A lone tyrosine stood among the valines and isoleucines of a mostly helical site on the target, a DUF4142 domain-containing protein from Betaproteobacteria. The binder was a nanobody. All structures and binding outcomes here were predicted by computer, not measured.

Target sequence: MRNNLSFFVASVFVIATSSALSQTFVPNDAQILGIIITANTVDIDTSKLAIKISEDKETKIFSERMVIDHLDMNKQAIALAEKQKLSITESDASKNIKYVGEVVIARLESLKGKHFDKAYIDNEVIDHEVLLDTLDKILIPNAQMTELKDALVKFRQSAAAHLEHAKFIQTTVK

Starting nanobody: QVQLQESGGGLVQAGGSLRLSCAASGSLRGVRGTGWYRQAPGKQREFVAISTVVGTDYAGSVKGRFTISRDNAKNTVYLQMNSLEPEDTAVYYCNVFNFVNMYWGQGTQVTVSA

A model of the two together, with the target as the first chain:
């Protein structure tokens, strides 16, 4: 029977790669378009699920609004990109939005009744809160093209109205 | 800006348990989610666990053994690791993410010996 002669128990301080503890993302216009279109698409897919599963009347009305409004926002964003000859570019931010969206959708698919309604509305509130913060701190300030900045400001107004609607429903599905 | 600090790593024998903690410098109430990732020497960082307002998800290799949780009052994320295997040996990183930004801790070493 061979014993390993060197059973090494050493505390190795491997400072592998230091992760950046604080990074500010500075998107260009093509990446901003990619972020907005990805975010709208995830919310469309999430809200289509709510149209199918939800049993709460107000939640269904809200989810139908999300599909309609975000499809229109994506139509406007794509038209702007075509007119201004801008690319729509994926970034780590848009990949993260898509990944988290997939996790949320998979979890929501497993829920029913009031548990579905609560989870969907809680998610819509959080997502719109962080979207508004992101628009204010990152997307609008870094948009270089005036037409894109103006479109983002209009998008912000819609997102704020969506948040207020979602918050109202949140008080009733609990 | 959120700063994260992991703790609770160490050396443990196979079959053992560890609880990792991740202290956040700011409120976790307004974040989109939290997660745990790990990186073994010579490998890419891989997903372990995620927690969002709608629930949790886990890598297949840890499902049923690991549990992510958080305490919003303490601004702390946890990873309970049970039935540890040598293949769980890695540096474990917590993260917190909002819409476009991900924030990472410095990592804590977990070593599982046979």

Numbering ran sequentially along each chain, not by an antibody scheme. At the start, binder Arg32 in CDR1 formed a salt bridge with target Asp127, while CDR2 and CDR3 met largely hydrophobic patches. Every change was made to the binder's parent sequence, the best design so far.

The first candidate, Asn101Gln, lengthened a CDR3 residue that only grazed target Phe25 and Ile138. It far outperformed the start in silico and became the parent sequence. The pose shifted and Gln101 packed against target Thr24 and Ile138, probably owing to the reach of its extra methylene.

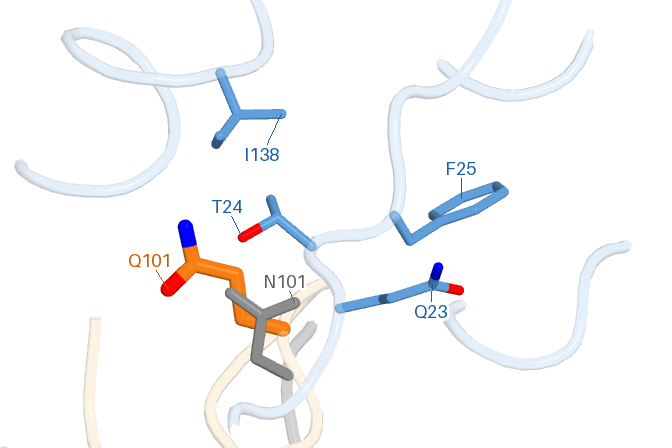
Asn101Gln, with the old side chain gray, the new one orange, and target Gln23, Thr24, Phe25 and Ile138 blue. The close-ups each come from a single predicted structure, whose polar contacts are dashed; the text counts only contacts that most of the models share.

Phe97Trp enlarged a CDR3 ring resting on target Val100. The change was expected to hurt badly. Tryptophan still touched Val100, but the pose moved and binder Asp57 lost its hydrogen bond to target Tyr99, suggesting that this parent sequence could not easily accommodate the bulk.

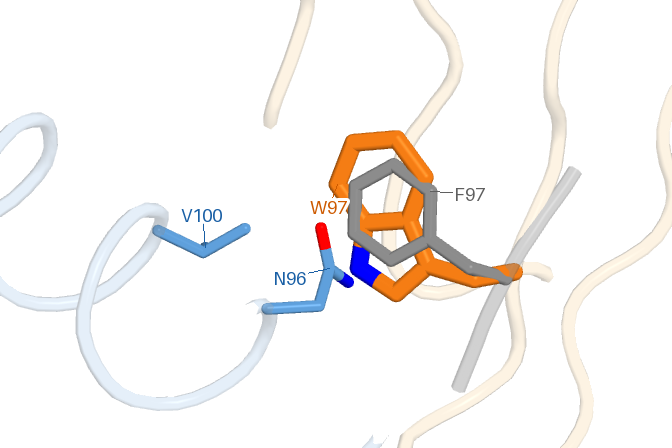
Phe97Trp beside target Asn96 and Val100.

Gly33Ser+Val54Ile altered a CDR1 glycine without a steady contact and a CDR2 valine touching target Val104, Arg107 and Ala119. The pair was expected to help and was carried forward. Ile54 kept the backbone hydrogen bond to Arg107 and added target Leu108 and Asn123, while Ser33 brushed target Val100. Fuller hydrophobic packing was a plausible reason, though neither change was isolated.

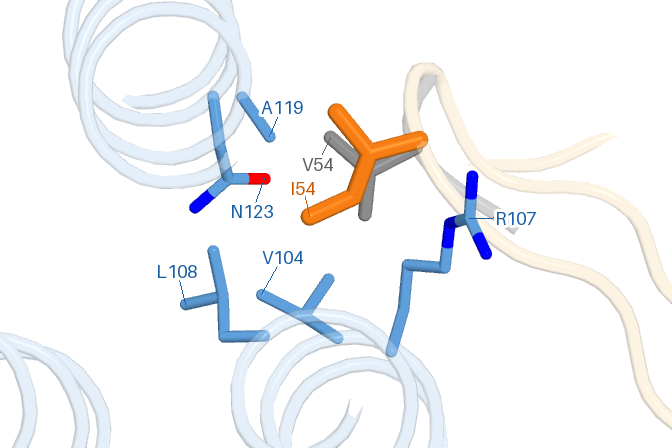
Val54Ile among target Val104, Arg107, Leu108, Ala119 and Asn123.

Arg32Glu+Ile54Asn+Phe97His replaced the salt-bridging arginine, that isoleucine, and a ring now lying on target Ala93, Asn96 and Ile97. This candidate severely underperformed in silico. No reliable pose emerged, so contacts could not explain it; an acid near target Asp127 and reduced hydrophobicity were both suspects.

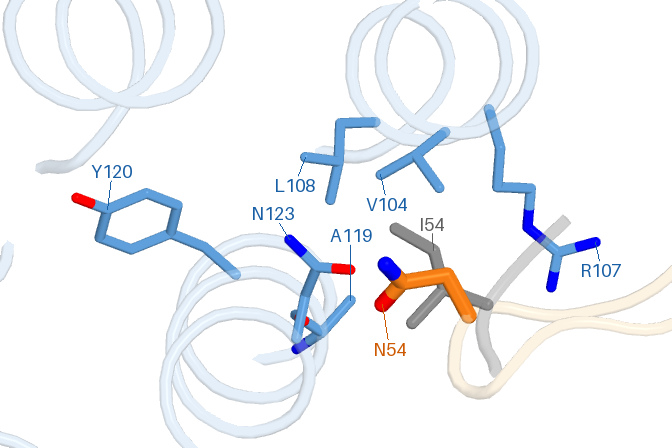
Ile54Asn with target Val104, Leu108, Ala119 and Tyr120.

In Gly55Val+Phe99Ile, the CDR2 glycine had skimmed target Val103 and Arg107, and the CDR3 phenylalanine had nestled among target Ala39, Ile97, Val130, Leu131 and Thr134. These changes were expected to hurt greatly. Val55 packed against both its neighbors, but Ile99 missed Ala39 and the pose shifted. Either an underfilled pocket or a less flexible CDR2 could have been responsible.

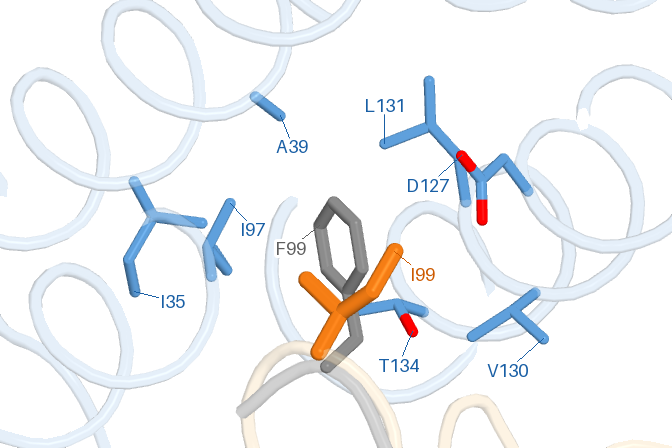
Phe99Ile among target Ala39, Ile97, Val130, Leu131 and Thr134.

Val100Ile extended a CDR3 side chain touching target Phe25, Thr134, Ile138 and Leu139. It underperformed the parent sequence in silico. Isoleucine retained those partners and added target Ile35, so the contacts left the decline unexplained.

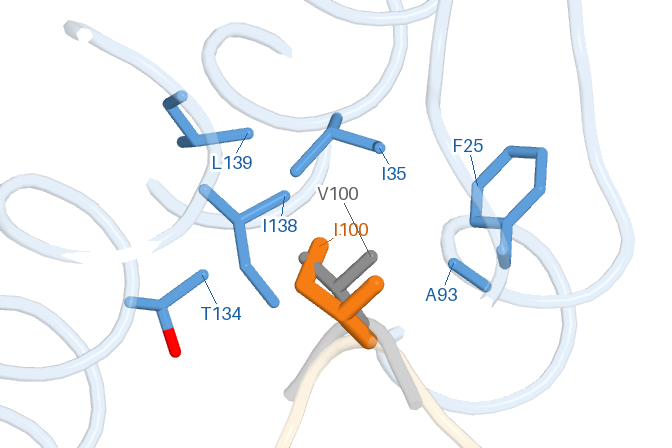
Val100Ile with target Phe25, Ile35, Thr134, Ile138 and Leu139.

Next came Arg32Gln+Gly55Ser+Phe97Val, at residues touching target Asp127 and Val130, Val103 and Arg107, and Ala93, Asn96 and Ile97, respectively. The combination was expected to hurt substantially. Gln32 reduced the salt bridge to a hydrogen bond, Ser55 leaned on target Arg107, and Val97 scarcely reached target Asn96. Losing both charge pairing and aromatic coverage may have been too costly.

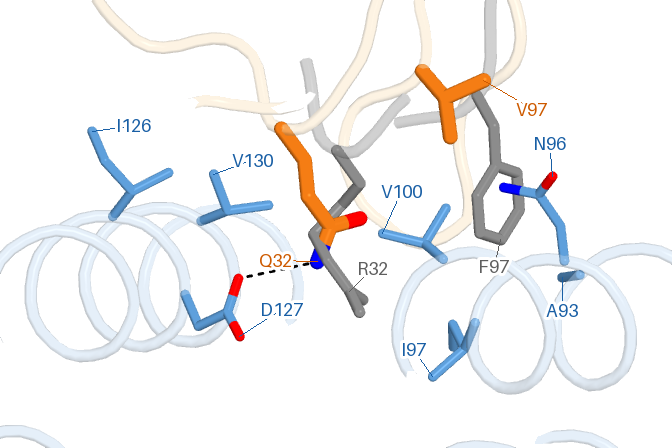
Arg32Gln+Phe97Val near target Ala93, Asn96, Val100 and Asp127.

Ile54Thr put a smaller, polar residue where isoleucine had spanned target Val104, Arg107, Leu108, Ala119 and Asn123. In silico, it underperformed. Threonine let go of Val104 and Arg107, backbone hydrogen bond included, consistent with a patch that preferred more hydrocarbon.

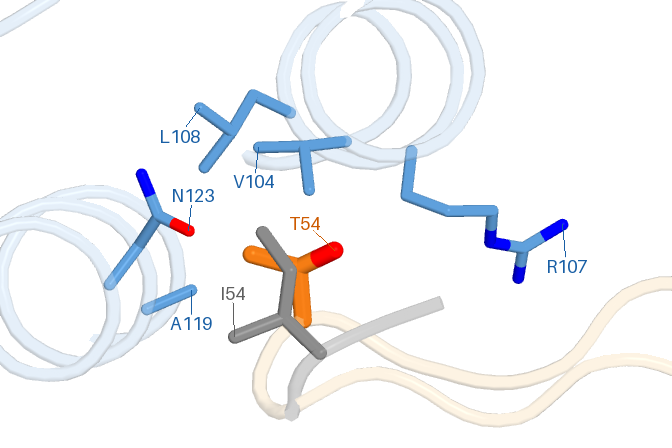
Ile54Thr among target Val104, Arg107, Leu108, Ala119 and Asn123.

Asp57Arg reversed the charge of the CDR2 residue hydrogen-bonded to target Tyr99. It was expected to make little difference, and the parent sequence stayed. Arginine lay against target Tyr99 and Val103, apparently an even trade of hydrogen bonding for packing.

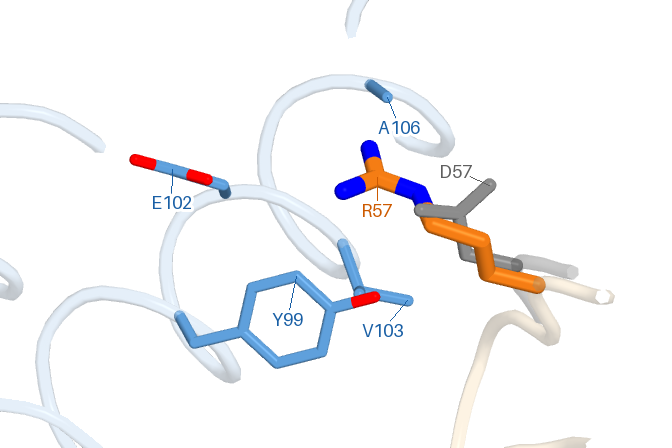
Asp57Arg beside target Tyr99, Glu102 and Val103.

Thr52Val+Phe97Trp changed a CDR2 threonine on target Val103 and Val104, together with the ring on target Ala93, Asn96 and Ile97. The candidate roughly matched the parent sequence in silico and was set aside. In a shifted pose, Val52 met target Val100 and Val103, and Trp97 met target Asp92, Ala93 and Asn96. Contacts lost elsewhere may have offset the gains.

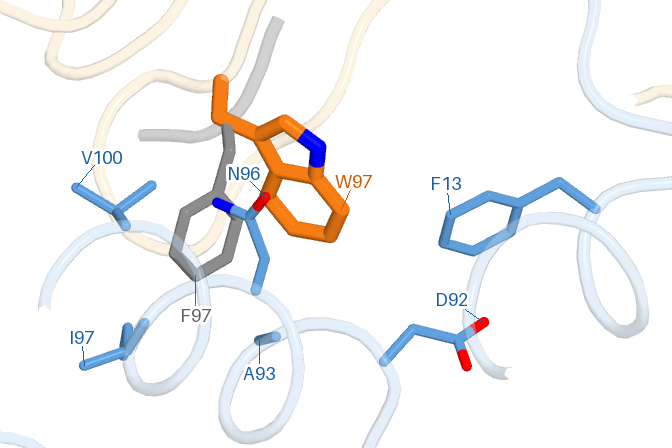
Phe97Trp with target Asp92, Ala93, Asn96 and Ile97.

Val31Ile+Phe97Trp paired the same ring change with one in CDR1, where valine lightly touched target Ile126 and Val130. The predicted effect was neutral, and neither was kept. Ile31 found no stable partner and Trp97 again exchanged target Ile97 for Asp92, seemingly relocating contact without improving it.

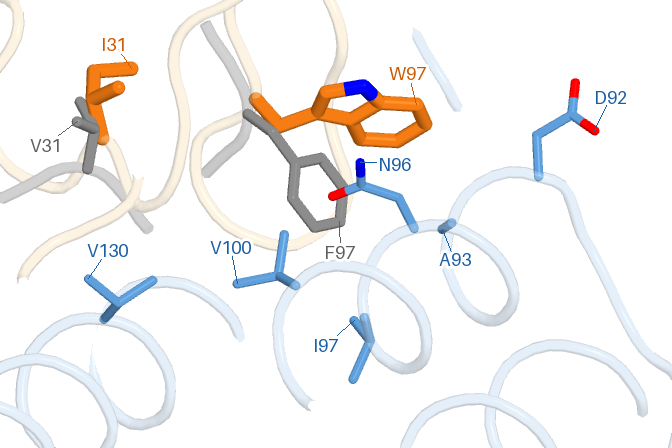
Val31Ile+Phe97Trp with target Asp92, Ala93, Asn96 and Val130.

Thr52Phe introduced a ring where threonine met target Val103 and Val104. It was expected to hurt severely. The complex could not be placed with confidence; presumably a space that accepted threonine or valine was too tight for phenylalanine.

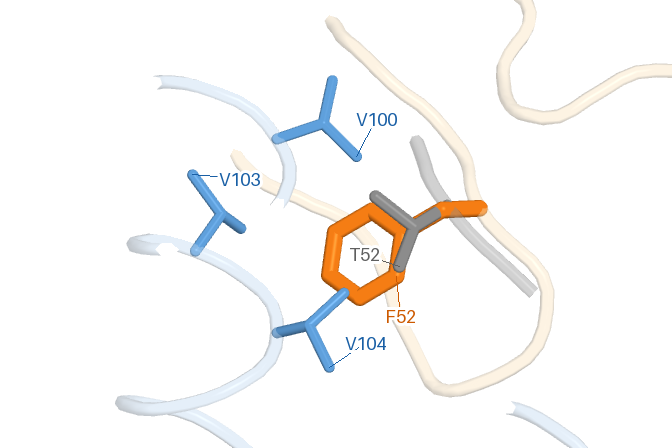
Thr52Phe with target Val100, Val103 and Val104.

Arg32Tyr+Phe97Trp+Asn98Gly replaced the arginine paired with target Asp127, the ring on target Ala93, Asn96 and Ile97, and a CDR3 asparagine grazing target Val130 and Thr134. It outperformed the parent sequence in silico and took its place. Tyr32 covered target Ile97 and Val100, Trp97 lay on target Asp92, Ala93 and Asn96, and Gly98 just reached target Val130. Binder Ser33 gained a hydrogen bond to Asn96. Tyrosine may have filled the surface that tryptophan left open, with glycine giving room, but no single change could be credited.

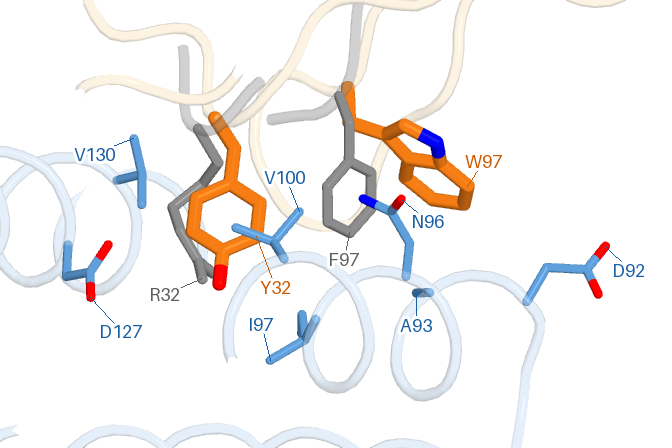
Arg32Tyr+Phe97Trp near target Asp92, Asn96, Ile97, Val100 and Asp127.

Ile54Arg brought a charge to the position packed against target Val104, Arg107, Leu108, Ala119 and Asn123. It underperformed in silico by a wide margin. Arginine formed a salt bridge with target Asp127 and a hydrogen bond with Asn123, but abandoned Arg107, Leu108 and Ala119. The polar gains apparently could not repay the lost packing and backbone hydrogen bond.

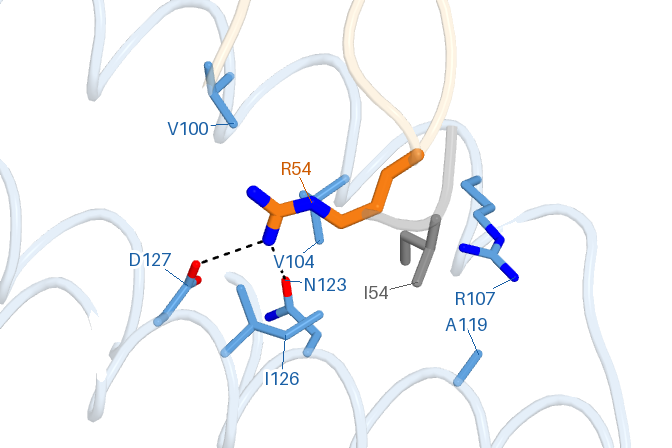
Ile54Arg among target Val104, Arg107, Asn123 and Asp127.

Tyr103Trp enlarged a residue at the end of CDR3 that brushed target Leu21. It came out about level in silico and was not retained. Tryptophan rested on target Ser22, probably too peripheral a contact to matter.

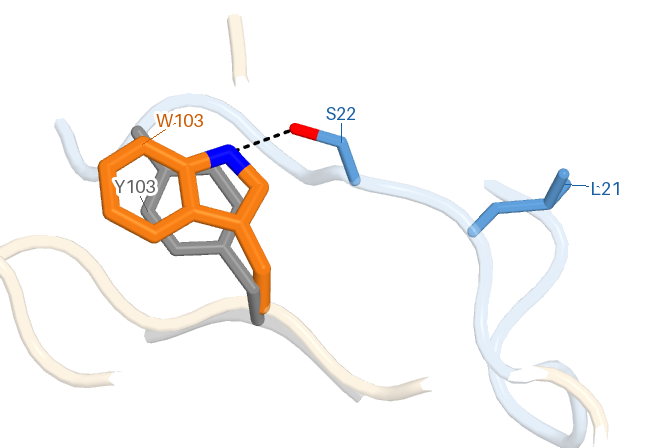
Tyr103Trp beside target Leu21 and Ser22.

Ile54Val+Gly55Ala+Gln101Leu changed two CDR2 residues beside target Arg107, plus the glutamine now hydrogen-bonded to the backbone of target Gln23 and Phe25. It was expected neither to help nor to hurt, so the parent sequence stood. Val54 lost target Arg107 and Leu108, Ala55 settled on target Val103 and Arg107, and Leu101 met target Phe25 and Ile138. New packing may have balanced the lost hydrogen bonds.

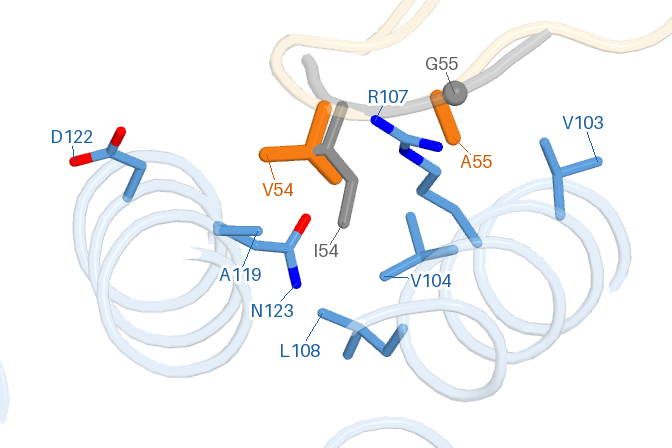
Ile54Val+Gly55Ala with target Val103, Val104, Arg107 and Leu108.

Asp57Arg was tried on the newer parent sequence, where aspartate both touched and hydrogen-bonded to target Tyr99. The prediction was essentially unchanged, and aspartate stayed. Arginine made a salt bridge with target Glu102, perhaps worth little at the rim, while binder Ser33 lost its bond to target Asn96.

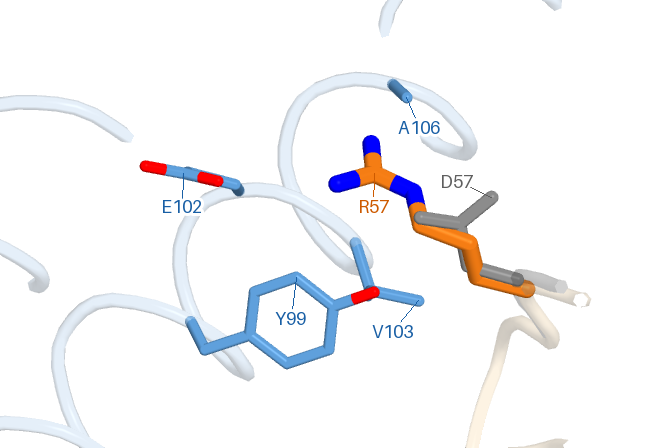
Asp57Arg with target Tyr99, Glu102, Val103 and Ala106.

The best design overall carried Arg32Tyr+Gly33Ser+Val54Ile+Phe97Trp+Asn98Gly+Asn101Gln. It far outperformed the start in silico, with a confidently predicted interface.

Final nanobody: QVQLQESGGGLVQAGGSLRLSCAASGSLRGVYSTGWYRQAPGKQREFVAISTVIGTDYAGSVKGRFTISRDNAKNTVYLQMNSLEPEDTAVYYCNVWGFVQMYWGQGTQVTVSA

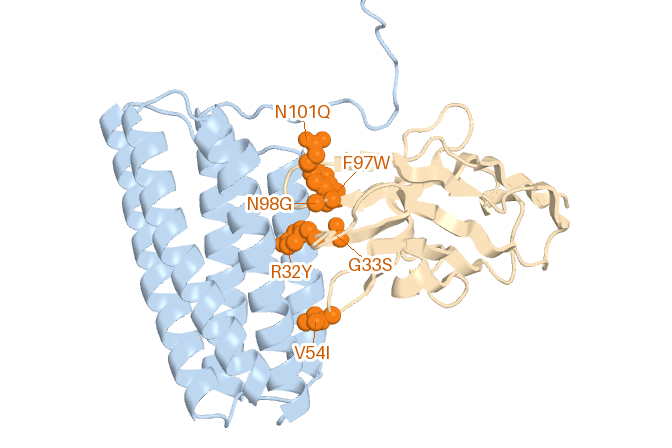
The final complex, with the target pale blue, the binder pale orange, and side chains differing from the start as orange spheres.

For this target, the predictions favored well-fitted hydrophobic side chains over added salt bridges. In CDR2, that meant isoleucine at binder position 54, against target Val104, Leu108 and Ala119, and a small branched residue at 52. In CDR3, it meant keeping Phe99 near target Val130 and Leu131, valine at 100, and enough length at 101 to reach the loop around target Phe25: glutamine, with leucine tolerated in combination. Binder Tyr32 and Trp97 were favored as a set with Gly98, with Ser33 hydrogen-bonding to target Asn96, whereas tryptophan without those two partners brought no gain. The predictions disfavored polar or charged residues at binder position 54, phenylalanine at 52, isoleucine at 100, and the combinations that shrank the rings at 97 or 99.